The starting design was an 82-residue minibinder that laid its first helix across a parvulin-like PPIase from Alphaproteobacteria, while its second helix made little contact.

Target sequence: MTRRVKRDIYVQKSITEKVDDAAIKTRYDELIKEFPAGPEVKARHILVKTEDEAKAIINELNGGADFEKLAKEKSTGPSGPRGGDLGYFGKGQMVPAFDKAVFELEKGKHSTEPVKSNFGWHVIKVDDTRQKSPPPLEQIKDRLSALVAQEKLQELVKDLRTKAKIERVK

Starting binder sequence: SEEEEEEEEIEELRRRIAMLKFELKFFIKQYRRARIEYLFYILMNGPPNAGDEDAKLEGMLRVIKEMRARLRRLIRRLERLQ

In silico complex, binder last:
Amino acid sequence: MTRRVKRDIYVQKSITEKVDDAAIKTRYDELIKEFPAGPEVKARHILVKTEDEAKAIINELNGGADFEKLAKEKSTGPSGPRGGDLGYFGKGQMVPAFDKAVFELEKGKHSTEPVKSNFGWHVIKVDDTRQKSPPPLEQIKDRLSALVAQEKLQELVKDLRTKAKIERVK
Amino acid sequence: SEEEEEEEEIEELRRRIAMLKFELKFFIKQYRRARIEYLFYILMNGPPNAGDEDAKLEGMLRVIKEMRARLRRLIRRLERLQ
């Protein structure tokens, strides 16, 4: 048996012993903690300096004006050139007053009152809503097992290189 | 006066920079969350043949890059006024 074959057998055996149901479950639990679960909104906003400016924008929207066009024309916020688009986001990701207002709006609606923050006054529109849930472990187990095996291989190779490096220094 | 107008321009730049810093942090956070979501997509479905999910992540990175460039320009403009 050649050195290469003995090393390949060692590496394969080491990975098999480290990838079990407990390792897969542990990795799943780590990933689930970061999964963006829960209600999300897709929203736009127009940021202006004064409450009166925001009220005027709300009146224009009530009259049928296009939100995206008004954001491009009037918003002082960085998203203004993109029509105020903030994309999808979950609860707690914007400043508190904005967060409360946006999650109380129905899909397709805009705020009826200006919303104050430290940055000024916001007019908010919800373009879409969705609910996010992670897939259960059983639906992803095979590919997750392959991912864990790949991660364990990378750790083993790193450890072998460190050991060879230590022997060389002596 | 010219002095009052210049001071108002400086304060406006400061407000715009502050909001841009906030939105940049917000979009970086959304990108990180989208990366986790994409990993779960791959674990469910395998790598996509057509890159709709890849295009979403690339688009988010493009917005972040544009915001960083704008932030640098606004900071330099503020420095020139001071």
């Amino acid at each position: 048996m050649t050195r290469r074959v003995k090393r390949d057998i060692y590496v394969q055996k080491s990975i098999t012993e480290k990838v079990d149901d407990a390792a897969i479950k542990t990795r799943y639990d780590e990933l689930i903690k970061e999964f963006p679960a829960g209600p999300e909104v897709k929203a736009r906003h127009i940021l202006v300096k004064t409450e009166d400016e925001a009220k005027a924008i709300i009146n224009e929207l009530n009259g049928g004006a296009d939100f995206e066009k008004l954001a491009k024309e009037k918003s002082t916020g960085p998203s203004g050139p993109r029509g105020g688009d903030l994309g999808y986001f979950g609860k707690g990701q914007m400043v508190p007053a904005f967060d409360k207002a946006v999650f109380e709006l129905e899909k397709g609606k805009h705020s009826t009152e200006p919303v104050k923050s430290n940055f000024g006054w916001h007019v908010i529109k919800v373009d879409d809503t969705r609910q996010k849930s992670p897939p259960p472990l059983e639906q992803i187990k095979d590919r997750l097992s392959a991912l864990v095996a790949q991660e364990k291989l990378q750790e083993l190779v790193k450890d072998l290189r460190t050991k060879a490096k230590i022997e060389r220094v002596k | 006066s010219e002095e009052e107008e210049e001071e108002e321009e400086i304060e406006e730049l400061r407000r715009r920079i502050a909001m841009l810093k906030f939105e940049l942090k917000f979009f970086i956070k959304q990108y990180r969350r989208a990366r986790i979501e994409y990993l779960f997509y791959i674990l469910m479905n395998g790598p996509p043949n057509a890159g709709d999910e890849d295009a979403k992540l690339e688009g988010m990175l493009r917005v972040i890059k544009e915001m960083r460039a704008r932030l640098r320009r606004l900071i330099r403009r503020l420095e020139r006024l001071q």

Along the binder's first helix, Met19, Phe22, Phe26 and Phe27 covered a largely nonpolar target surface that included Pro78, Leu86, Phe89, Met94 and Phe119. Farther along, binder Phe40, Leu43 and Met44 met a second patch around target Leu31, Phe35, Pro135 and Ile140. All structures and effects described here were computed rather than measured, with each outcome resting on an assessment of the predicted interface.

The first mutant, A18I, enlarged a first-helix alanine that only grazed target Phe119. The predicted verdict on binding was unfavorable. Isoleucine made no closer contact, and the hydrogen bond from binder Glu23 to target His45 was among the interactions lost elsewhere. A side chain branched at its beta carbon may have suited the helix less well than alanine.

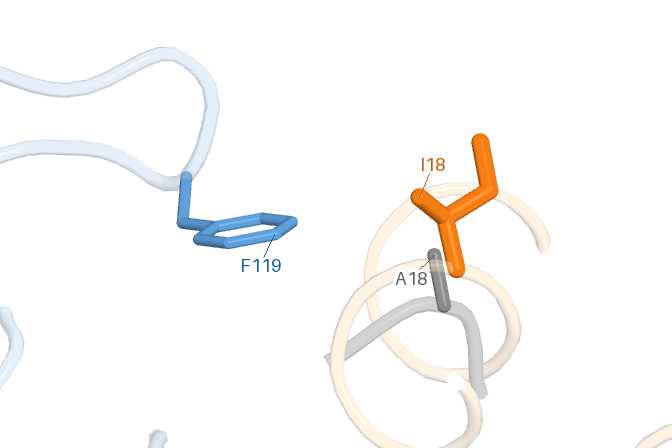
The A18I edit beside target Phe119, with the old side chain in gray, the new one in orange and the target in blue. Each close-up shows one of several predicted models, with close polar atoms joined by dashes; the discussion ignores those that don't recur across predictions.

E37I replaced a first-helix glutamate that rested against target Pro36 and Lys132 and formed a salt bridge with the lysine. Predicted binding with E37I worsened. Isoleucine still touched both residues but offered no polar interaction in place of the bridge, suggesting that nonpolar contact alone was insufficient here.

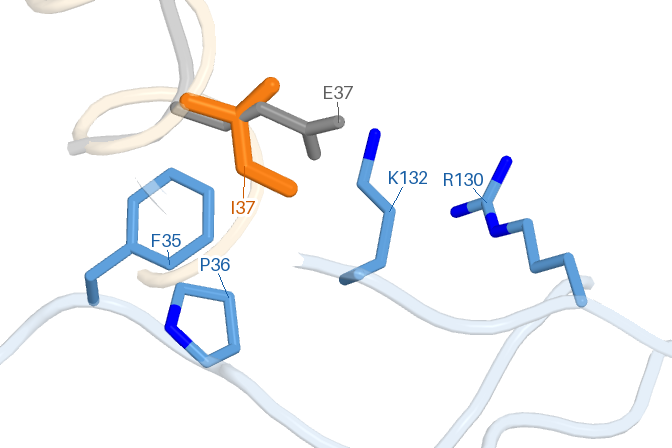
The E37I edit among target Phe35, Pro36, Arg130 and Lys132.

F40E put an acid in place of the binder ring that nestled among target Leu31, Ile32, Phe35, Pro135 and Ile140. Compared with the best design so far, still the starting sequence, it was predicted to reduce affinity. Glutamate formed a salt bridge with target Lys132 but lost contact with Leu31, Ile32 and Ile140. The charge pair apparently could not repay the cost of uncovering this hydrophobic patch.

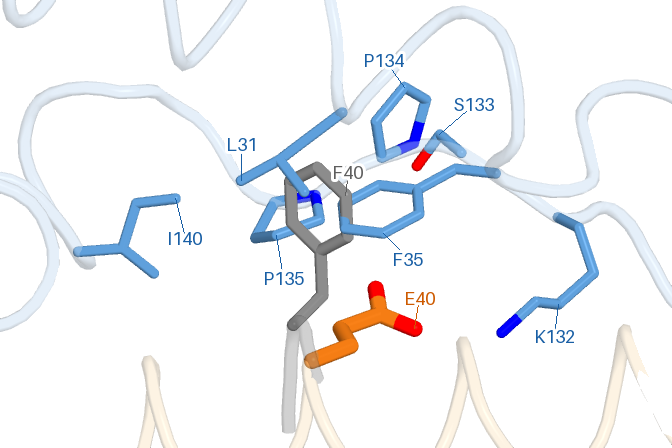
The F40E edit with target Leu31, Phe35, Lys132, Pro135 and Ile140.

R16Q removed the charge from a first-helix arginine that brushed target Thr76. The computed verdict was that binding stayed about level, and the edit was not kept. Glutamine had no lasting contact with the target, consistent with a peripheral position that contributed little.

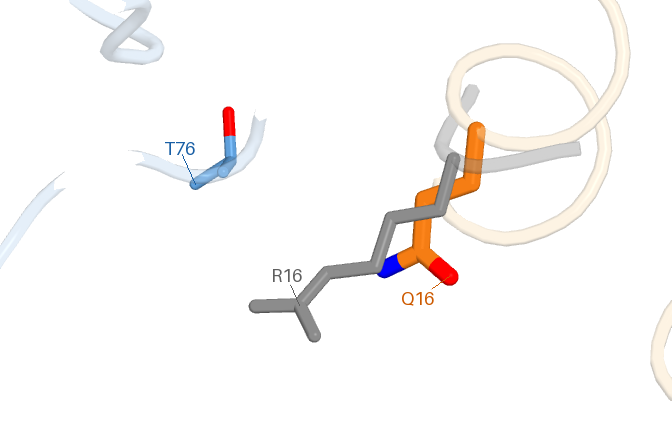
The R16Q edit near target Thr76.

F27L exchanged the binder ring lying against target Leu86 for a smaller, aliphatic side chain. Modelled binding with F27L weakened. Leucine found no stable partner, and the neighboring binder Phe26 also lost its hold on target Leu86. Hydrophobic character alone seemed inadequate if the side chain did not reach that residue.

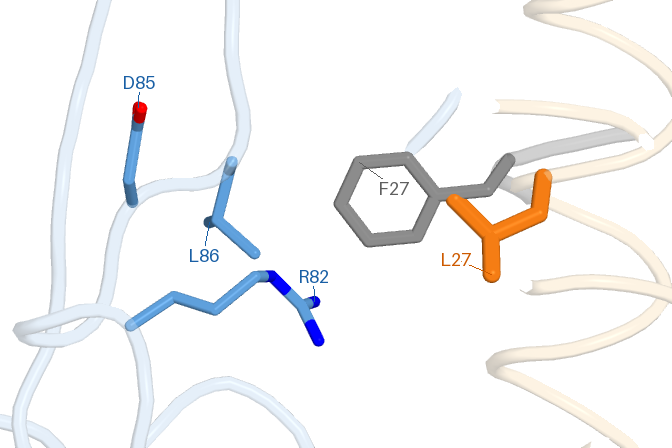
The F27L edit with target Arg82, Asp85 and Leu86.

K56S shortened a second-helix lysine that had no persistent contact with the target. Relative to the best design so far, it was predicted to leave affinity about the same, and it was set aside. Serine likewise stayed clear of the target, so there was probably little to gain or lose.

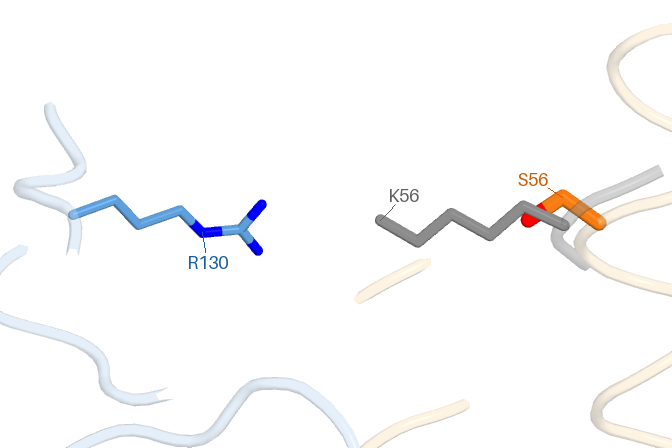
The K56S edit shown with target Arg130.

F22Y added a hydroxyl to the first-helix ring seated against target Met94, Val95 and Phe119. The verdict on predicted binding was essentially no change, and phenylalanine stayed. Tyrosine preserved those contacts and added a hydrogen bond to the backbone of target Val95. Such a bond may bring little net benefit, because both partners must give up interactions with water to form it.

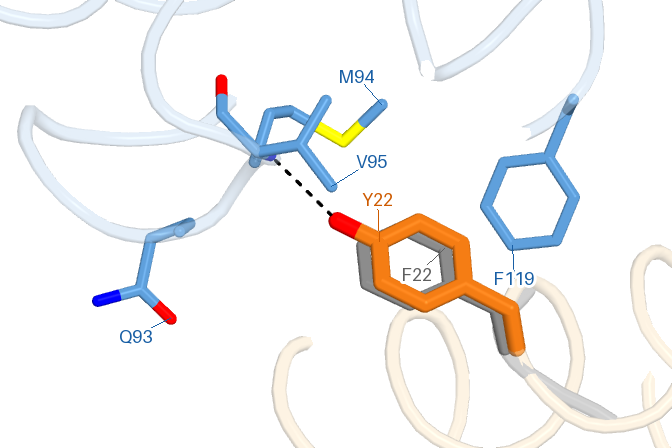
The F22Y edit among target Gln93, Met94, Val95 and Phe119.

F22M replaced the same ring, with its contacts to target Met94, Val95 and Phe119, by a flexible chain. Binding with F22M declined in the prediction. Methionine held on to only Phe119, and binder Leu20 and Phe26 lost contact with target Pro78 and Leu86, respectively. Taken with the tyrosine mutant, this suggested that a broad aromatic face was needed to span the site.

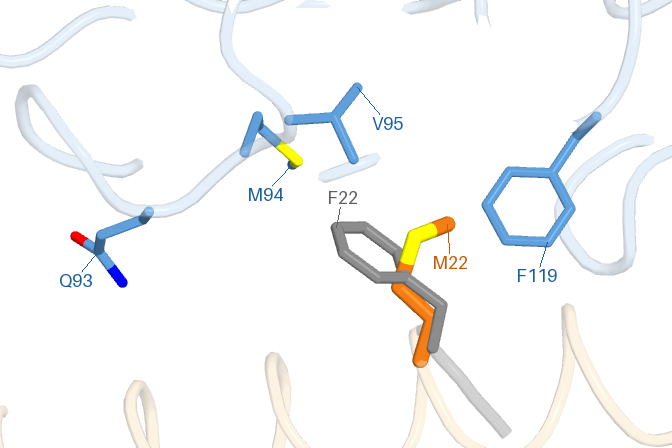
The F22M edit among target Gln93, Met94, Val95 and Phe119.

A18R placed a long, charged side chain where the binder's alanine had skimmed target Phe119. Against the best design so far, it was expected to roughly preserve affinity, and it was not adopted. Arginine lay more fully against Phe119, to no evident advantage. Since arginine is large but favors helices, its tolerance implied that the trouble with isoleucine had been shape more than size.

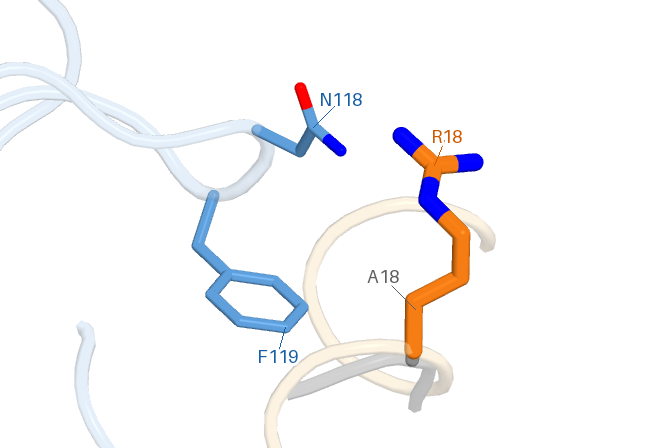
The A18R edit beside target Asn118 and Phe119.

F27Y kept the binder ring that touched target Leu86 but gave it a hydroxyl. The modelled verdict was poorer binding. Like leucine, tyrosine failed to settle against the target, and binder Phe26 again parted from target Leu86. Binder Gln30 gained contacts with target Tyr88 and Phe89, but these apparently did not make up for leaving Leu86 uncovered.

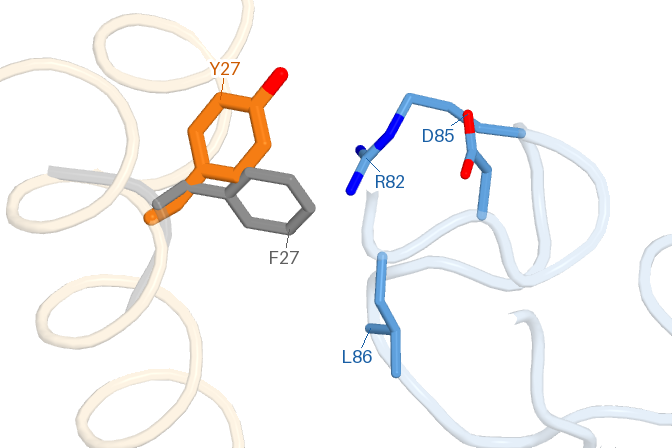
The F27Y edit with target Arg82, Asp85 and Leu86.

E12A trimmed a first-helix glutamate at the fringe of target Lys49 and Thr76. Computed binding with E12A fell. Alanine did not engage the target, and binder Leu20, Glu23 and Phe26 lost contacts farther along the helix. The acid may have offset repulsion between binder Arg15 and target Lys49, although its faint direct contacts did not establish this.

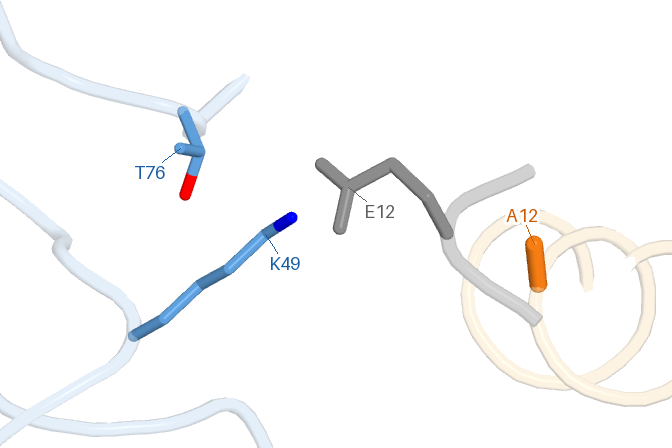
The E12A edit near target Lys49 and Thr76.

V63D introduced an acid on the second helix, where valine lightly touched target Arg82. Compared with the best design so far, it was predicted to lower affinity. Aspartate formed no salt bridge with that arginine, and binder Arg70 lost its hydrogen bond to the backbone of target Pro78. Aspartate is short and a poor helix former, so it may have unsettled this region without reaching a partner.

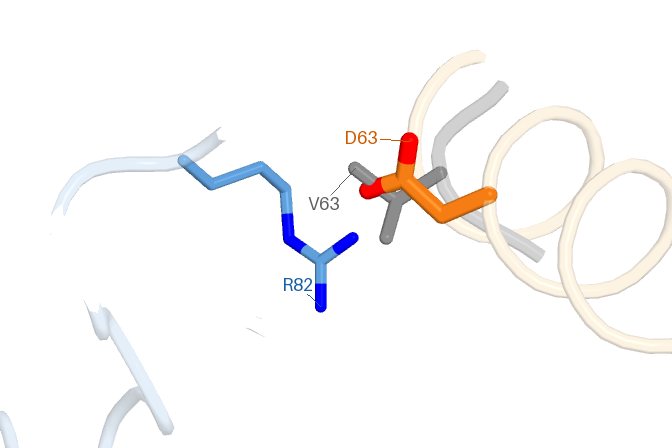
The V63D edit near target Arg82.

F27R substituted arginine for the binder phenylalanine resting on target Leu86. The predicted verdict was improved binding, and this mutant became the best design so far. Unlike leucine and tyrosine, arginine maintained the Leu86 contact, and it also hydrogen-bonded to the backbone of target Asp85. Binder Gln30 traded its bond to target Gln93 for bonds to the backbone of target Leu86 and Tyr88. A long nonpolar stem with a polar tip plausibly suited the site well enough to outweigh both the nearby positive charge of target Arg82 and the loss of the bond between binder Glu23 and target His45.

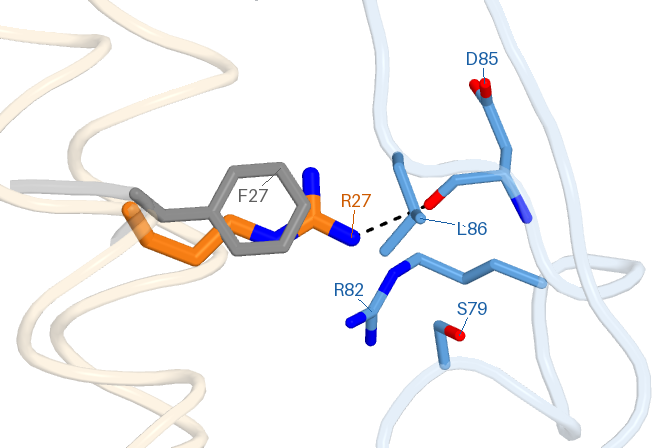
The F27R edit with target Ser79, Arg82, Asp85 and Leu86.

With F27R carried forward, F26W enlarged the binder ring enclosed by target Leu86, Phe89, Gln93 and Met94. Predicted binding with F26W worsened greatly. Tryptophan touched the same residues, but binder Gln30 lost its bonds to the target backbone, and binder Arg33 lost a salt bridge to target Glu40. The larger ring probably fitted only by displacing the adjacent stretch of helix.

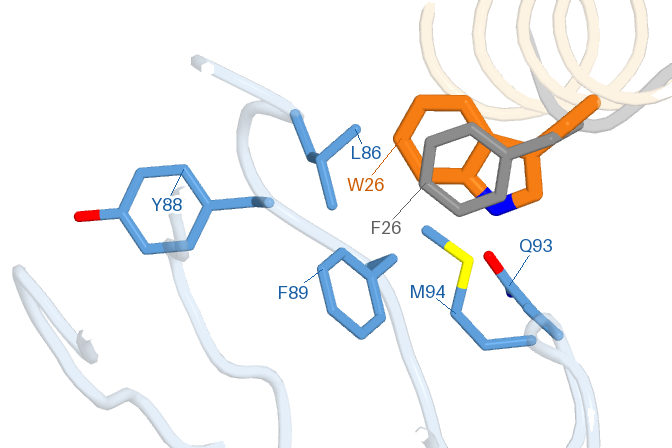
The F26W edit among target Leu86, Tyr88, Phe89, Gln93 and Met94.

E37Y was also made in the F27R design, where the binder's glutamate touched target Pro36, formed salt bridges with Arg130 and Lys132, and lay near the target's similarly charged Glu40. Relative to the best design so far, it was predicted to enhance affinity, and it was kept. Tyrosine lay against target Phe35, Pro36, Glu40 and Lys132, hydrogen-bonding to Glu40 and the Pro36 backbone. Relief of repulsion may have helped, but isoleucine had also removed the charge, albeit in the starting design. The likelier distinction was that tyrosine replaced the salt bridges with broader packing and new polar bonds.

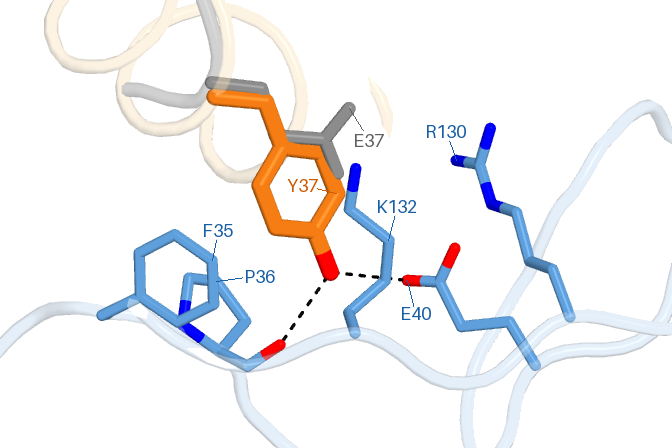
The E37Y edit among target Phe35, Pro36, Glu40, Arg130 and Lys132.

In the design carrying F27R and E37Y, N45Y changed an asparagine near the end of the first helix that just reached target Arg143. The computed verdict was roughly steady binding, so asparagine remained. Tyrosine made the same glancing contact, suggesting that its added bulk lay mostly outside the interface.

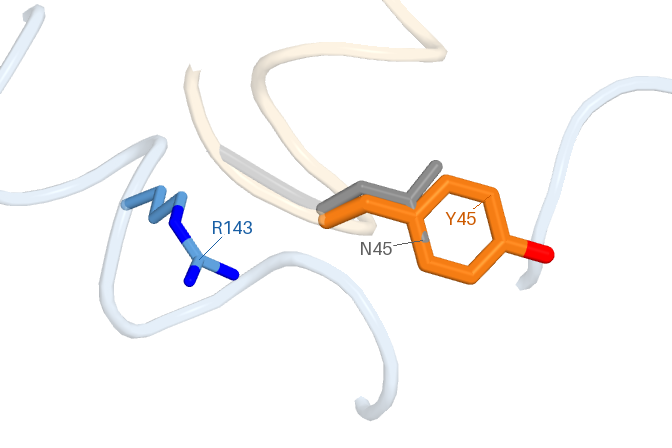
The N45Y edit near target Arg143.

The best design overall combined F27R and E37Y. It was predicted to bind far better than the starting design, and its interface was modelled with confidence.

Final binder sequence: SEEEEEEEEIEELRRRIAMLKFELKFRIKQYRRARIYYLFYILMNGPPNAGDEDAKLEGMLRVIKEMRARLRRLIRRLERLQ

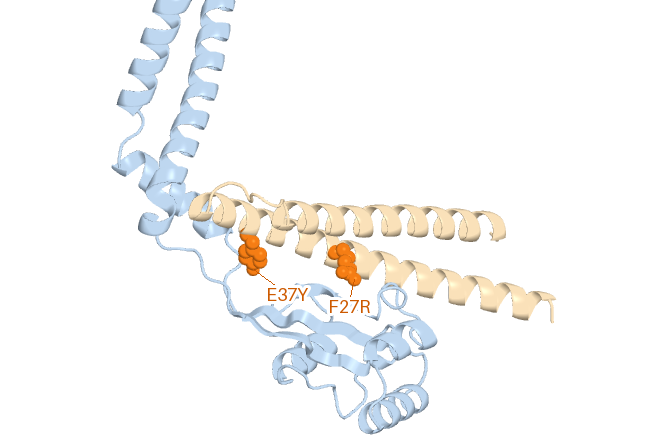
The whole final complex, with the target in pale blue, the binder in pale orange and the side chains from F27R and E37Y as orange spheres.

For this target, the predictions favored one long helix anchored by aromatic side chains. Binder position 22 needed a ring, either phenylalanine or tyrosine, across target Met94, Val95 and Phe119. Phenylalanine was preferred at binder position 26, beside target Leu86 and Phe89, and at position 40, in the patch around target Leu31 and Ile140. Between these anchors, the favored residues combined packing with hydrogen bonding: binder Arg27 against target Leu86 and the Asp85 backbone, and binder Tyr37 against target Pro36 and Glu40.

The predictions disfavored extra bulk at binder position 26, an acid at 40, methionine at 22, isoleucine at 37, and side chains at 27 that let go of target Leu86. At the binder's margins, they favored keeping Glu12 and Val63 and avoiding isoleucine at 18, while the edits tried at 16, 45 and 56 made little difference.